Client: How can a nanobody grip a mostly helical surface where oily side chains lie among arginines, hydroxyl groups and exposed backbone? My target is a DUF1488 domain-containing protein.

Target sequence: MNDEVRWRDDIASVIFPVRGHGAICAVHRGAFRTLIGAEPSPEDCLGHFRRFEAAFREAASAKIARKGISVGTSLHLTSRDVTRKLLEDHQIANGEES

Starting nanobody: QVQLQESGGGLVQAGGSLRLSCAASEHRRKLLNVGWFRQAPGKEREFVAAIQLLMNFPYYADSVKGRFTISRDNAKRTQYLQMSSLKPEDTAVYYCAARDIEDLDDGGPRDHYWGQGTQVTVSS

The predicted pose of the binder on its target:
């Protein structure tokens, strides 16, 4: 089983396999730039992903369900996909508008 | 509109410390991230530090790692930049920056809200 999260320079993205989906998810450097507020290096992108891995993986699962993405079809996460999931988690925790 | 107000700049000797502050307006819009940039005379503005507010995680330029610390008081809508072990190369105008949570265009132009800047001068 290959759980490897890694940087792919040819597509400027962090990639990770999506369990139970038979495909990979890619998060482009631009998404990290938006989330962080600055231009990140590949190492910064990997570090940010690894620190918040659950949020990224949950965002991928949520996108698959929301978009009806077929098993075996790879996908991309954008800053909007990740932020949507983070906002949902904040609303549950705080019960507040966001 | 987000309005940013900076303070804490000044003159300090090499090896010294300063703490910059930046308060954001009480506008209803939520921020995605906040940060600091700097610009020395004749140079392009460069990134210093940022913190993503939903993940509460700081990120630093390599040139300041280990010396600068960004932090955020969400209740006061204020971010801080604690600068330590200052070097003459840190001399610059420091700008507070913020990005609206609705600005989620990964390939779009830079749309940060900016403060007016505060001068930090580090003498040798």
């Amino acid at each position: 089983m290959n759980d490897e999260v890694r940087w792919r320079d040819d597509i400027a993205s962090v990639i990770f396999p999506v369990r139970g989906h038979g495909a990979i998810c890619a998060v482009h450097r631009g998404a990290f730039r938006t989330l962080i507020g600055a231009e990140p290096s590949p190492e910064d992108c990997l570090g940010h992903f690894r620190r918040f891995e659950a949020a990224f993986r949950e965002a991928a699962s949520a996108k698959i369900a929301r978009k009806g993405i077929s098993v075996g079809t790879s996908l991309h996460l954008t800053s909007r996909d990740v932020t949507r999931k983070l906002l949902e988690d904040h609303q549950i925790a705080n019960g507040e508008e966001s | 509109q987000v309005q940013l107000q900076e303070s804490g700049g000044g003159l300090v000797q090499a090896g010294g410390s300063l703490r910059l502050s930046c308060a954001a307006s009480e506008h209803r819009r939520k921020l995605l991230n906040v940060g600091w940039f700097r610009q020395a005379p004749g140079k392009e503005r460069e990134f210093v530090a940022a913190i993503q507010l939903l993940m509460n995680f700081p990120y630093y330029a390599d040139s300041v790692k280990g010396r600068f610390t960004i932090s955020r008081d969400n209740a006061k809508r204020t971010q801080y930049l604690q600068m330590s072990s200052l070097k003459p190369e840190d001399t610059a105008v420091y700008y507070c920056a913020a990005r609206d949570i609705e600005d989620l265009d990964d390939g779009g132009p830079r749309d940060h809200y900016w403060g007016q800047g505060t001068q930090v001068t580090v003498s040798s």

Consultant: It has to cover the oily parts while giving buried polar groups partners to replace water. The structures and outcomes I describe come from a model, so they are plausible predictions without experimental confirmation. Numbering is sequential along each chain, not an antibody scheme. Replacements are always in the binder, and each mutant is compared with the parent sequence, the best design so far.

Client: What do M55Q in CDR2 and L104Q in CDR3 do?

Consultant: They are predicted to be helpful, and both enter the parent sequence. Leu104 only rests against the target's Arg80 and Thr83, whereas glutamine adds hydrogen bonds to Ser79, Thr83 and the Arg80 backbone. An amide probably suits this polar patch. Gln55 keeps methionine's contacts with the target's Phe52 and Leu86 but loses His48. Neither replacement can take sole credit.

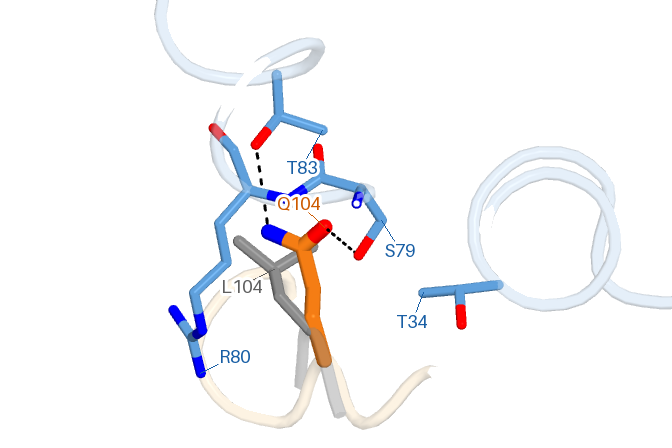
L104Q beside the target's Thr34, Ser79, Arg80 and Thr83, with the old side chain gray, the new one orange and target residues blue. Only one of the repeated predictions is pictured each time, with dashes for its possible hydrogen bonds; the text follows the consensus of the predictions, so the two can differ.

Client: And L54S with Y59N, both in CDR2?

Consultant: That mutant is a far poorer predicted binder. In the parent sequence, Leu54 lies against the target's Thr83 and Leu86, while Tyr59 covers Ile36 and hydrogen-bonds to His48. Smaller polar residues may leave these surfaces bare, but the model cannot place the mutant reliably.

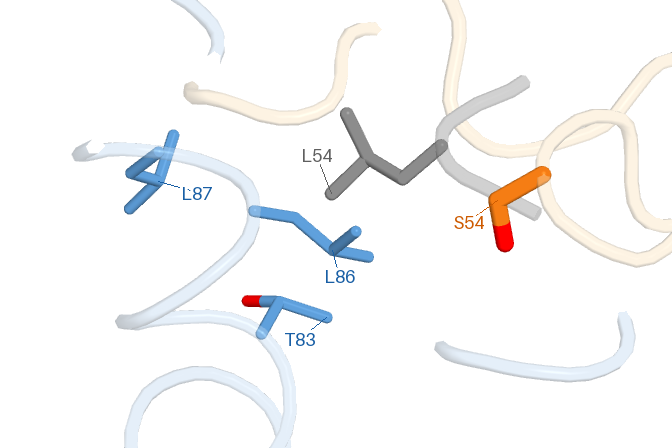
L54S near the target's Thr83, Leu86 and Leu87.

Client: What about I101F and D106K in CDR3?

Consultant: Together they are predicted to be harmful. Phenylalanine preserves isoleucine's contacts with the target's Thr83 and Leu87. Asp106, however, nestles against the target's Gly30 and Ala31 and hydrogen-bonds to Thr34 and Ser79, while lysine finds no stable partner. Losing that short hydrogen-bond acceptor is the likelier cause.

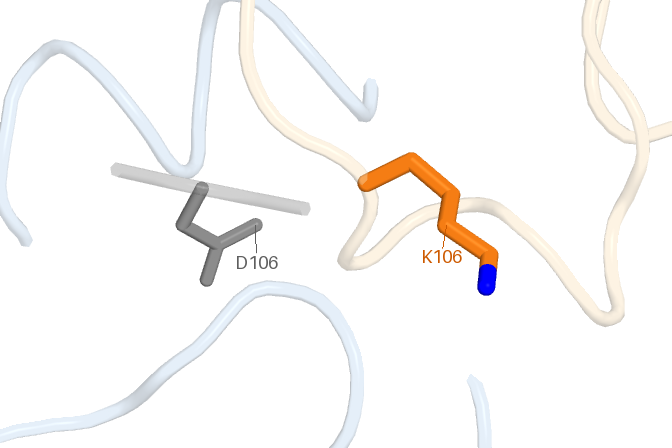
D106K, with the old binder overlaid on the new pose and no target residue near enough to draw.

Client: Suppose we combine L32T in CDR1 with L54W?

Consultant: The predicted harm is large. Leu32's contacts with the target's Thr34 and Leu35 are at stake, along with those of Leu54. Threonine may offer too little oily surface and tryptophan too much bulk, but no trustworthy pose emerges to show it.

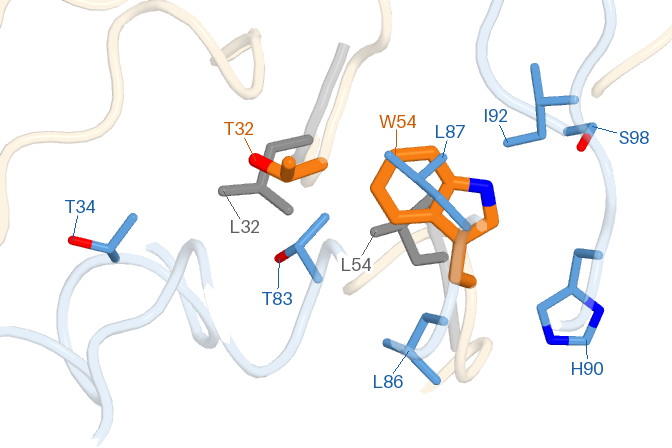
L54W and L32T amid the target's Thr34, Thr83, Leu86, Leu87 and His90.

Client: How do L54N and I101S fare?

Consultant: They make a poorer predicted binder. Asn54 has no lasting target contact, and Ser101 only grazes the target's Arg80. The original side chains together cover the target's Thr83, Leu86 and Leu87, a helix face that seems to prefer hydrocarbon.

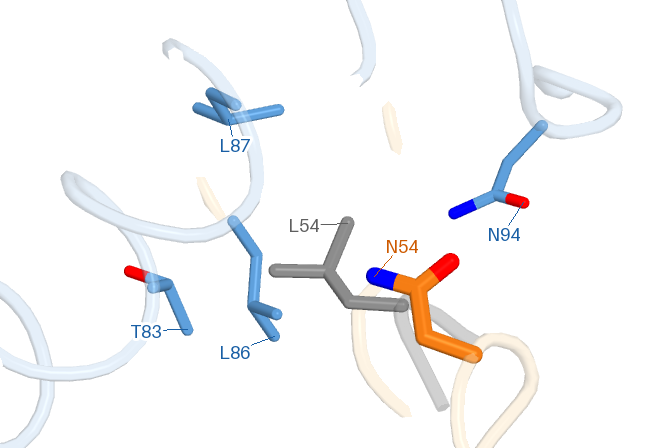
L54N near the target's Thr83, Leu86 and Leu87.

Client: And Y59Q with I101N?

Consultant: This pair is predicted to be very harmful. Amides replace the ring on the target's Ile36 and the hydrocarbon on its Leu87, plausibly weakening both patches. The resulting pose is too uncertain to read.

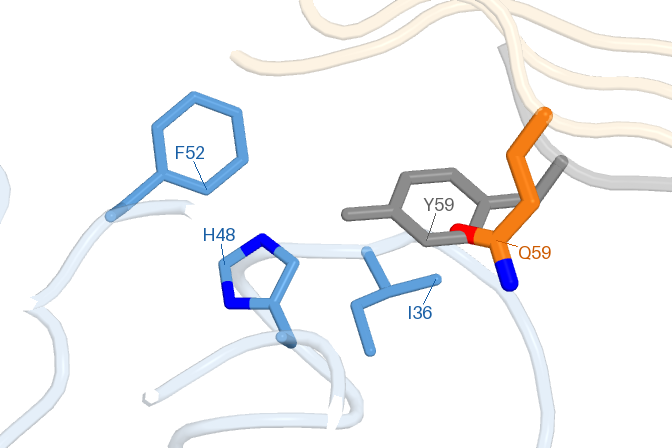
Y59Q by the target's Ile36, His48 and Phe52.

Client: What happens with Y59L and Q104T?

Consultant: We get a much poorer predicted binder. Leu59 still touches the target's Ile36 but loses His48, having no hydroxyl to offer. Thr104 hydrogen-bonds to the target's Arg80 but gives up Ser79 and Thr83. Both positions may need reach as well as a polar tip.

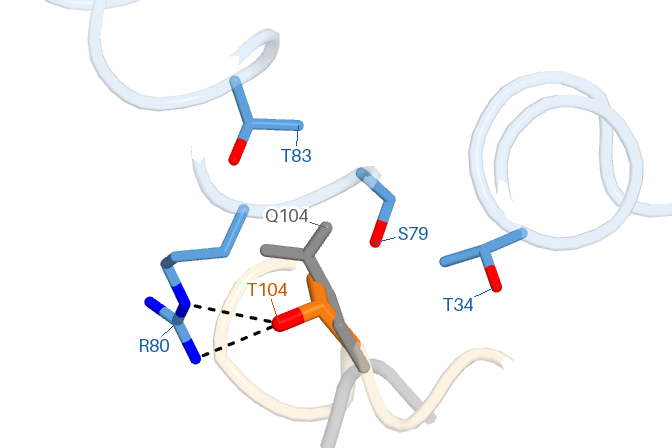
Q104T beside the target's Thr34, Ser79, Arg80 and Thr83.

Client: How about F57L in CDR2 with D106G?

Consultant: They are predicted to be strongly harmful. Leu57 retains the target's Phe52 but loses the ring's contact with Arg51, and glycine forfeits Asp106's hydrogen bonds. New salt bridges from the binder's Glu102 and Asp105 to the target's Arg80 apparently cannot compensate.

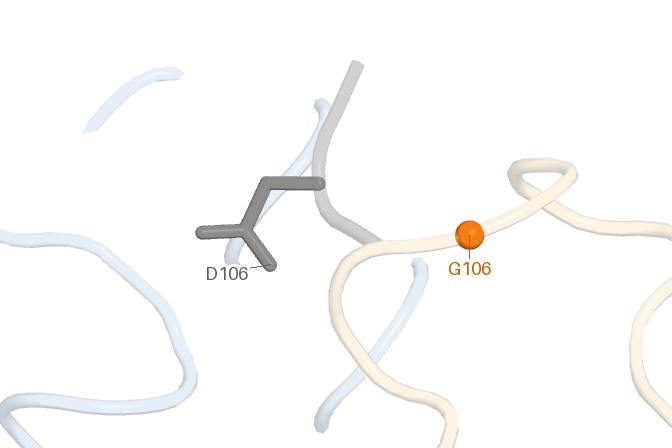
D106G, with the old binder superposed on the new pose and no target residue in drawing range.

Client: What of L32S and N33I in CDR1?

Consultant: The mutant is a far poorer predicted binder. Ser32 loses leucine's hold on the target's Thr34 and Leu35. Ile33 touches the target's Leu35 and Gly37, but its side chain cannot reproduce asparagine's hydrogen bonds to the Thr34 and Leu35 backbone. Either loss could contribute.

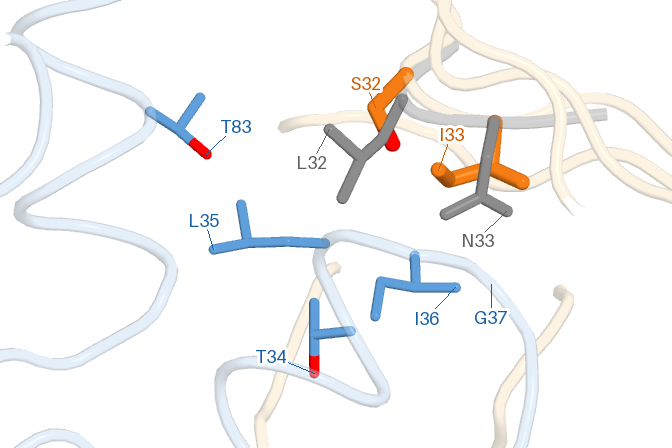
N33I and L32S near the target's Thr34, Leu35, Ile36 and Gly37.

Client: Does N56S in CDR2 matter?

Consultant: It is predicted to be harmless, with no clear gain, so the parent sequence stands. Neither side chain settles against the target.

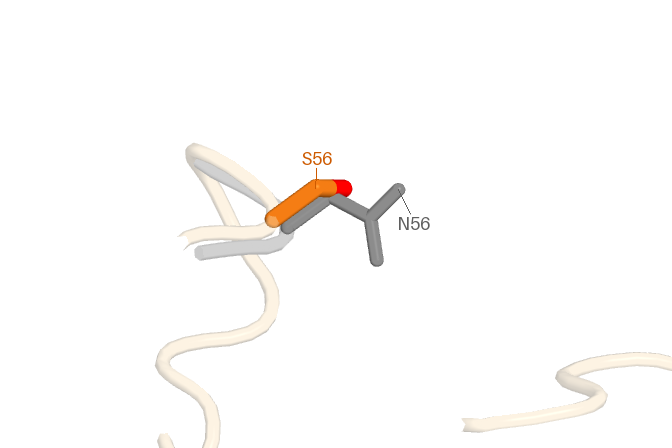
N56S, with no target residue close enough to draw.

Client: And G107S with R110L in CDR3?

Consultant: This mutant is a better predicted binder and becomes the parent sequence. Neither original residue has a steady target contact. Now Leu110 lies against the target's Arg33, Gly37 and Ala38, Ser107 brushes Arg33, and the binder's Gly108 backbone hydrogen-bonds to it. Removing a positive charge near that arginine may help the loop settle, though serine could also contribute.

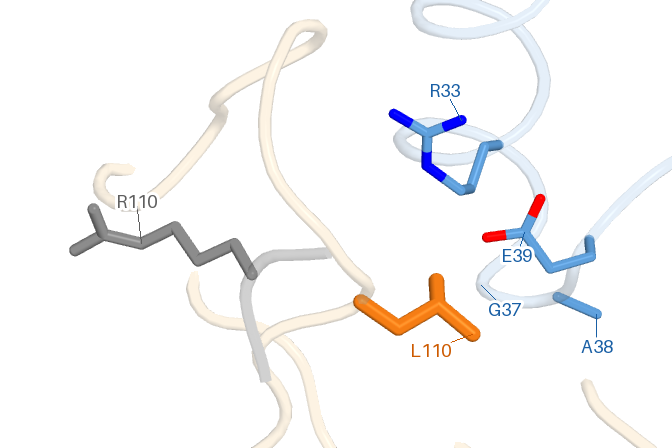
R110L by the target's Arg33, Gly37, Ala38 and Glu39, with the old binder overlaid on the new pose.

Client: What does N56S do in this background?

Consultant: Again it is predicted to be harmless, and it is not kept. Position 56 still makes no persistent contact.

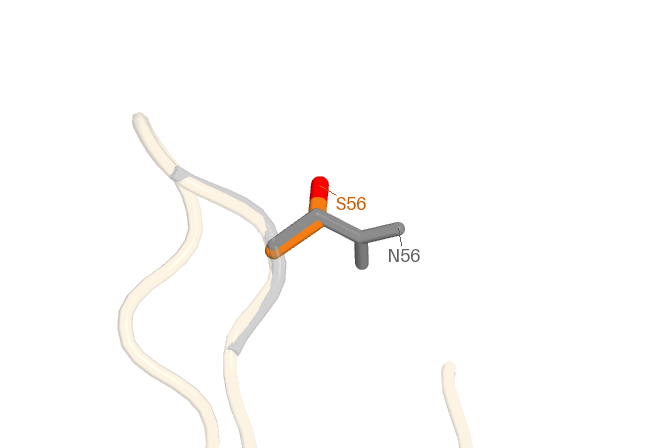
N56S, without any target residue near enough to show.

Client: What about L54I with the reversion Q55M?

Consultant: The combination is predicted to be harmful. Ile54 keeps the target's Thr83 and Leu86 and adds Leu87, while Met55 matches glutamine's contacts, so the local picture doesn't explain it. Elsewhere, the binder's Gln104 and Asp105 lose hydrogen bonds, hinting at a shifted fit.

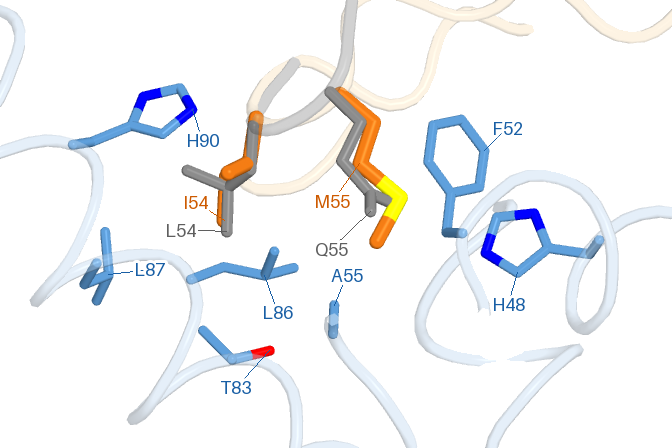
L54I and Q55M among the target's His48, Phe52, Thr83, Leu86 and Leu87.

Client: And Q104D with L110Y?

Consultant: They yield a poorer predicted binder. Asp104 forms a salt bridge with the target's Arg80 but loses glutamine's hydrogen bond to Thr83. Tyr110 gains a hydrogen bond to the target's Glu39 but leaves Gly37. These attractive pairings seem not to repay what they displace.

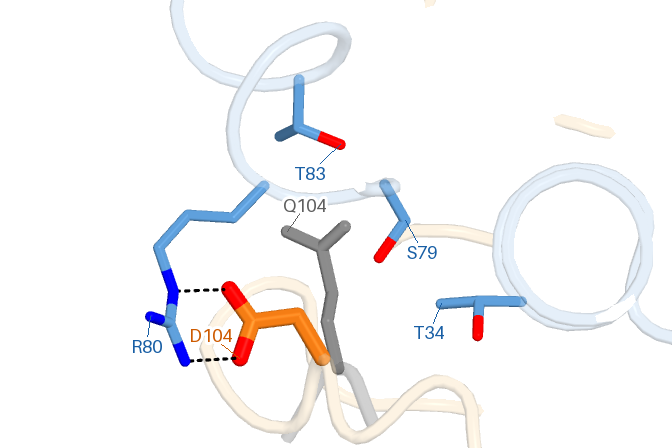
Q104D beside the target's Thr34, Ser79, Arg80 and Thr83.

Client: How does N33S with I101D compare?

Consultant: It is predicted to be harmful. Ser33 hydrogen-bonds to the target's backbone at Ile36 instead of Thr34 and Leu35. Asp101 abandons the target's Thr83 and Leu87 and scarcely reaches Arg80, consistent with that spot preferring a nonpolar side chain.

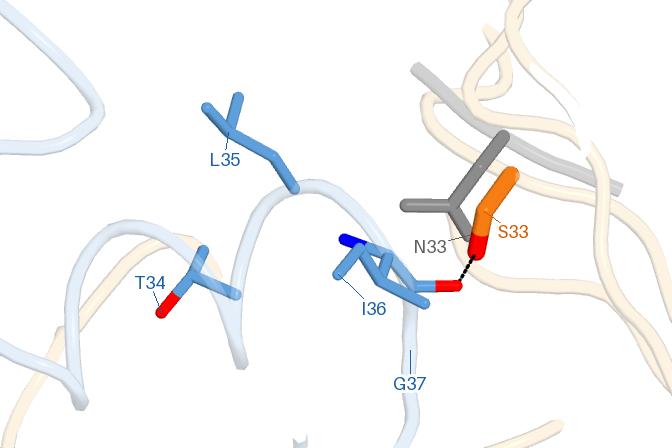
N33S along the target's Thr34, Leu35, Ile36 and Gly37.

Client: What does D111Y in CDR3 do?

Consultant: It is predicted to be helpful and is kept. Aspartate has no regular partner, whereas tyrosine lies against the target's Gly37 and hydrogen-bonds to its backbone. Glycine's lack of a side chain probably lets the ring approach. The binder's Asn33 loses its hydrogen bonds to the target's backbone, so those appear dispensable here.

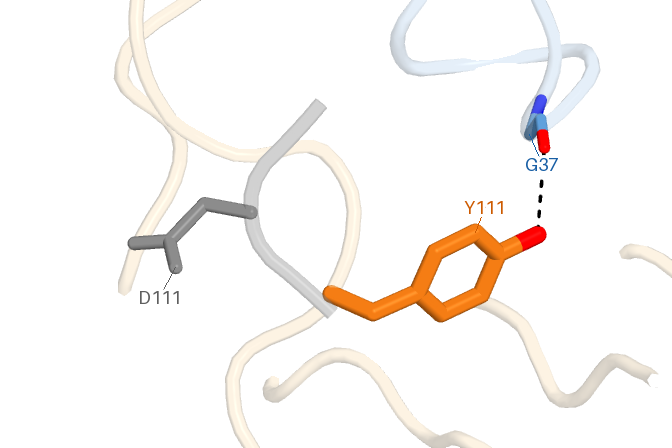
D111Y at the target's Gly37.

Client: Which design is best overall?

Consultant: The one carrying M55Q, L104Q, G107S, R110L and D111Y. It is a far better predicted binder than the start, with a confidently modelled interface.

Final sequence: QVQLQESGGGLVQAGGSLRLSCAASEHRRKLLNVGWFRQAPGKEREFVAAIQLLQNFPYYADSVKGRFTISRDNAKRTQYLQMSSLKPEDTAVYYCAARDIEDQDDSGPLYHYWGQGTQVTVSS

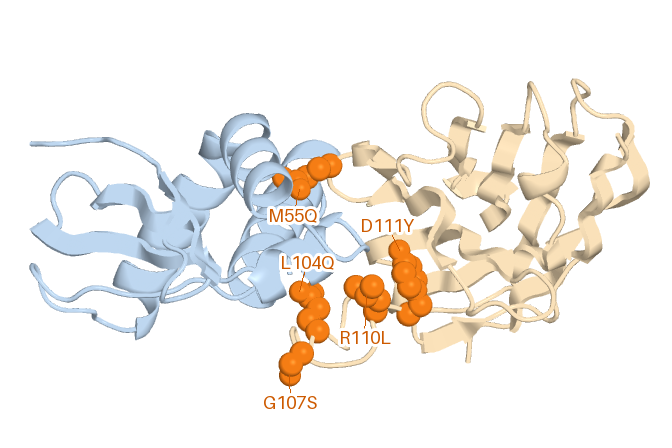
The final complex, with the target pale blue, the binder pale orange and side chains differing from the start as orange spheres.

Client: So what does this target want?

Consultant: The predictions favor aliphatic side chains, Leu32, Leu54 and Ile101, over the target's Thr83, Leu86 and Leu87, with Gln55 alongside. They favor rings at binder positions 57 and 59 around the target's Ile36, with Phe57 reaching Phe52 and Tyr59 now hydrogen-bonding to Asp44. The target's polar patch at Thr34, Ser79 and Thr83 suits the short carboxylate of Asp106 and the longer amide of Gln104. Around its Gly37, they favor Leu110 and Tyr111 over the original charged residues.

They argue against small polar residues on the oily helix face, removing those rings or Asp106, and trading hydrogen-bond networks for salt bridges to the target's Arg80. Most of this is inferred from paired replacements; only D111Y shows a predicted benefit on its own.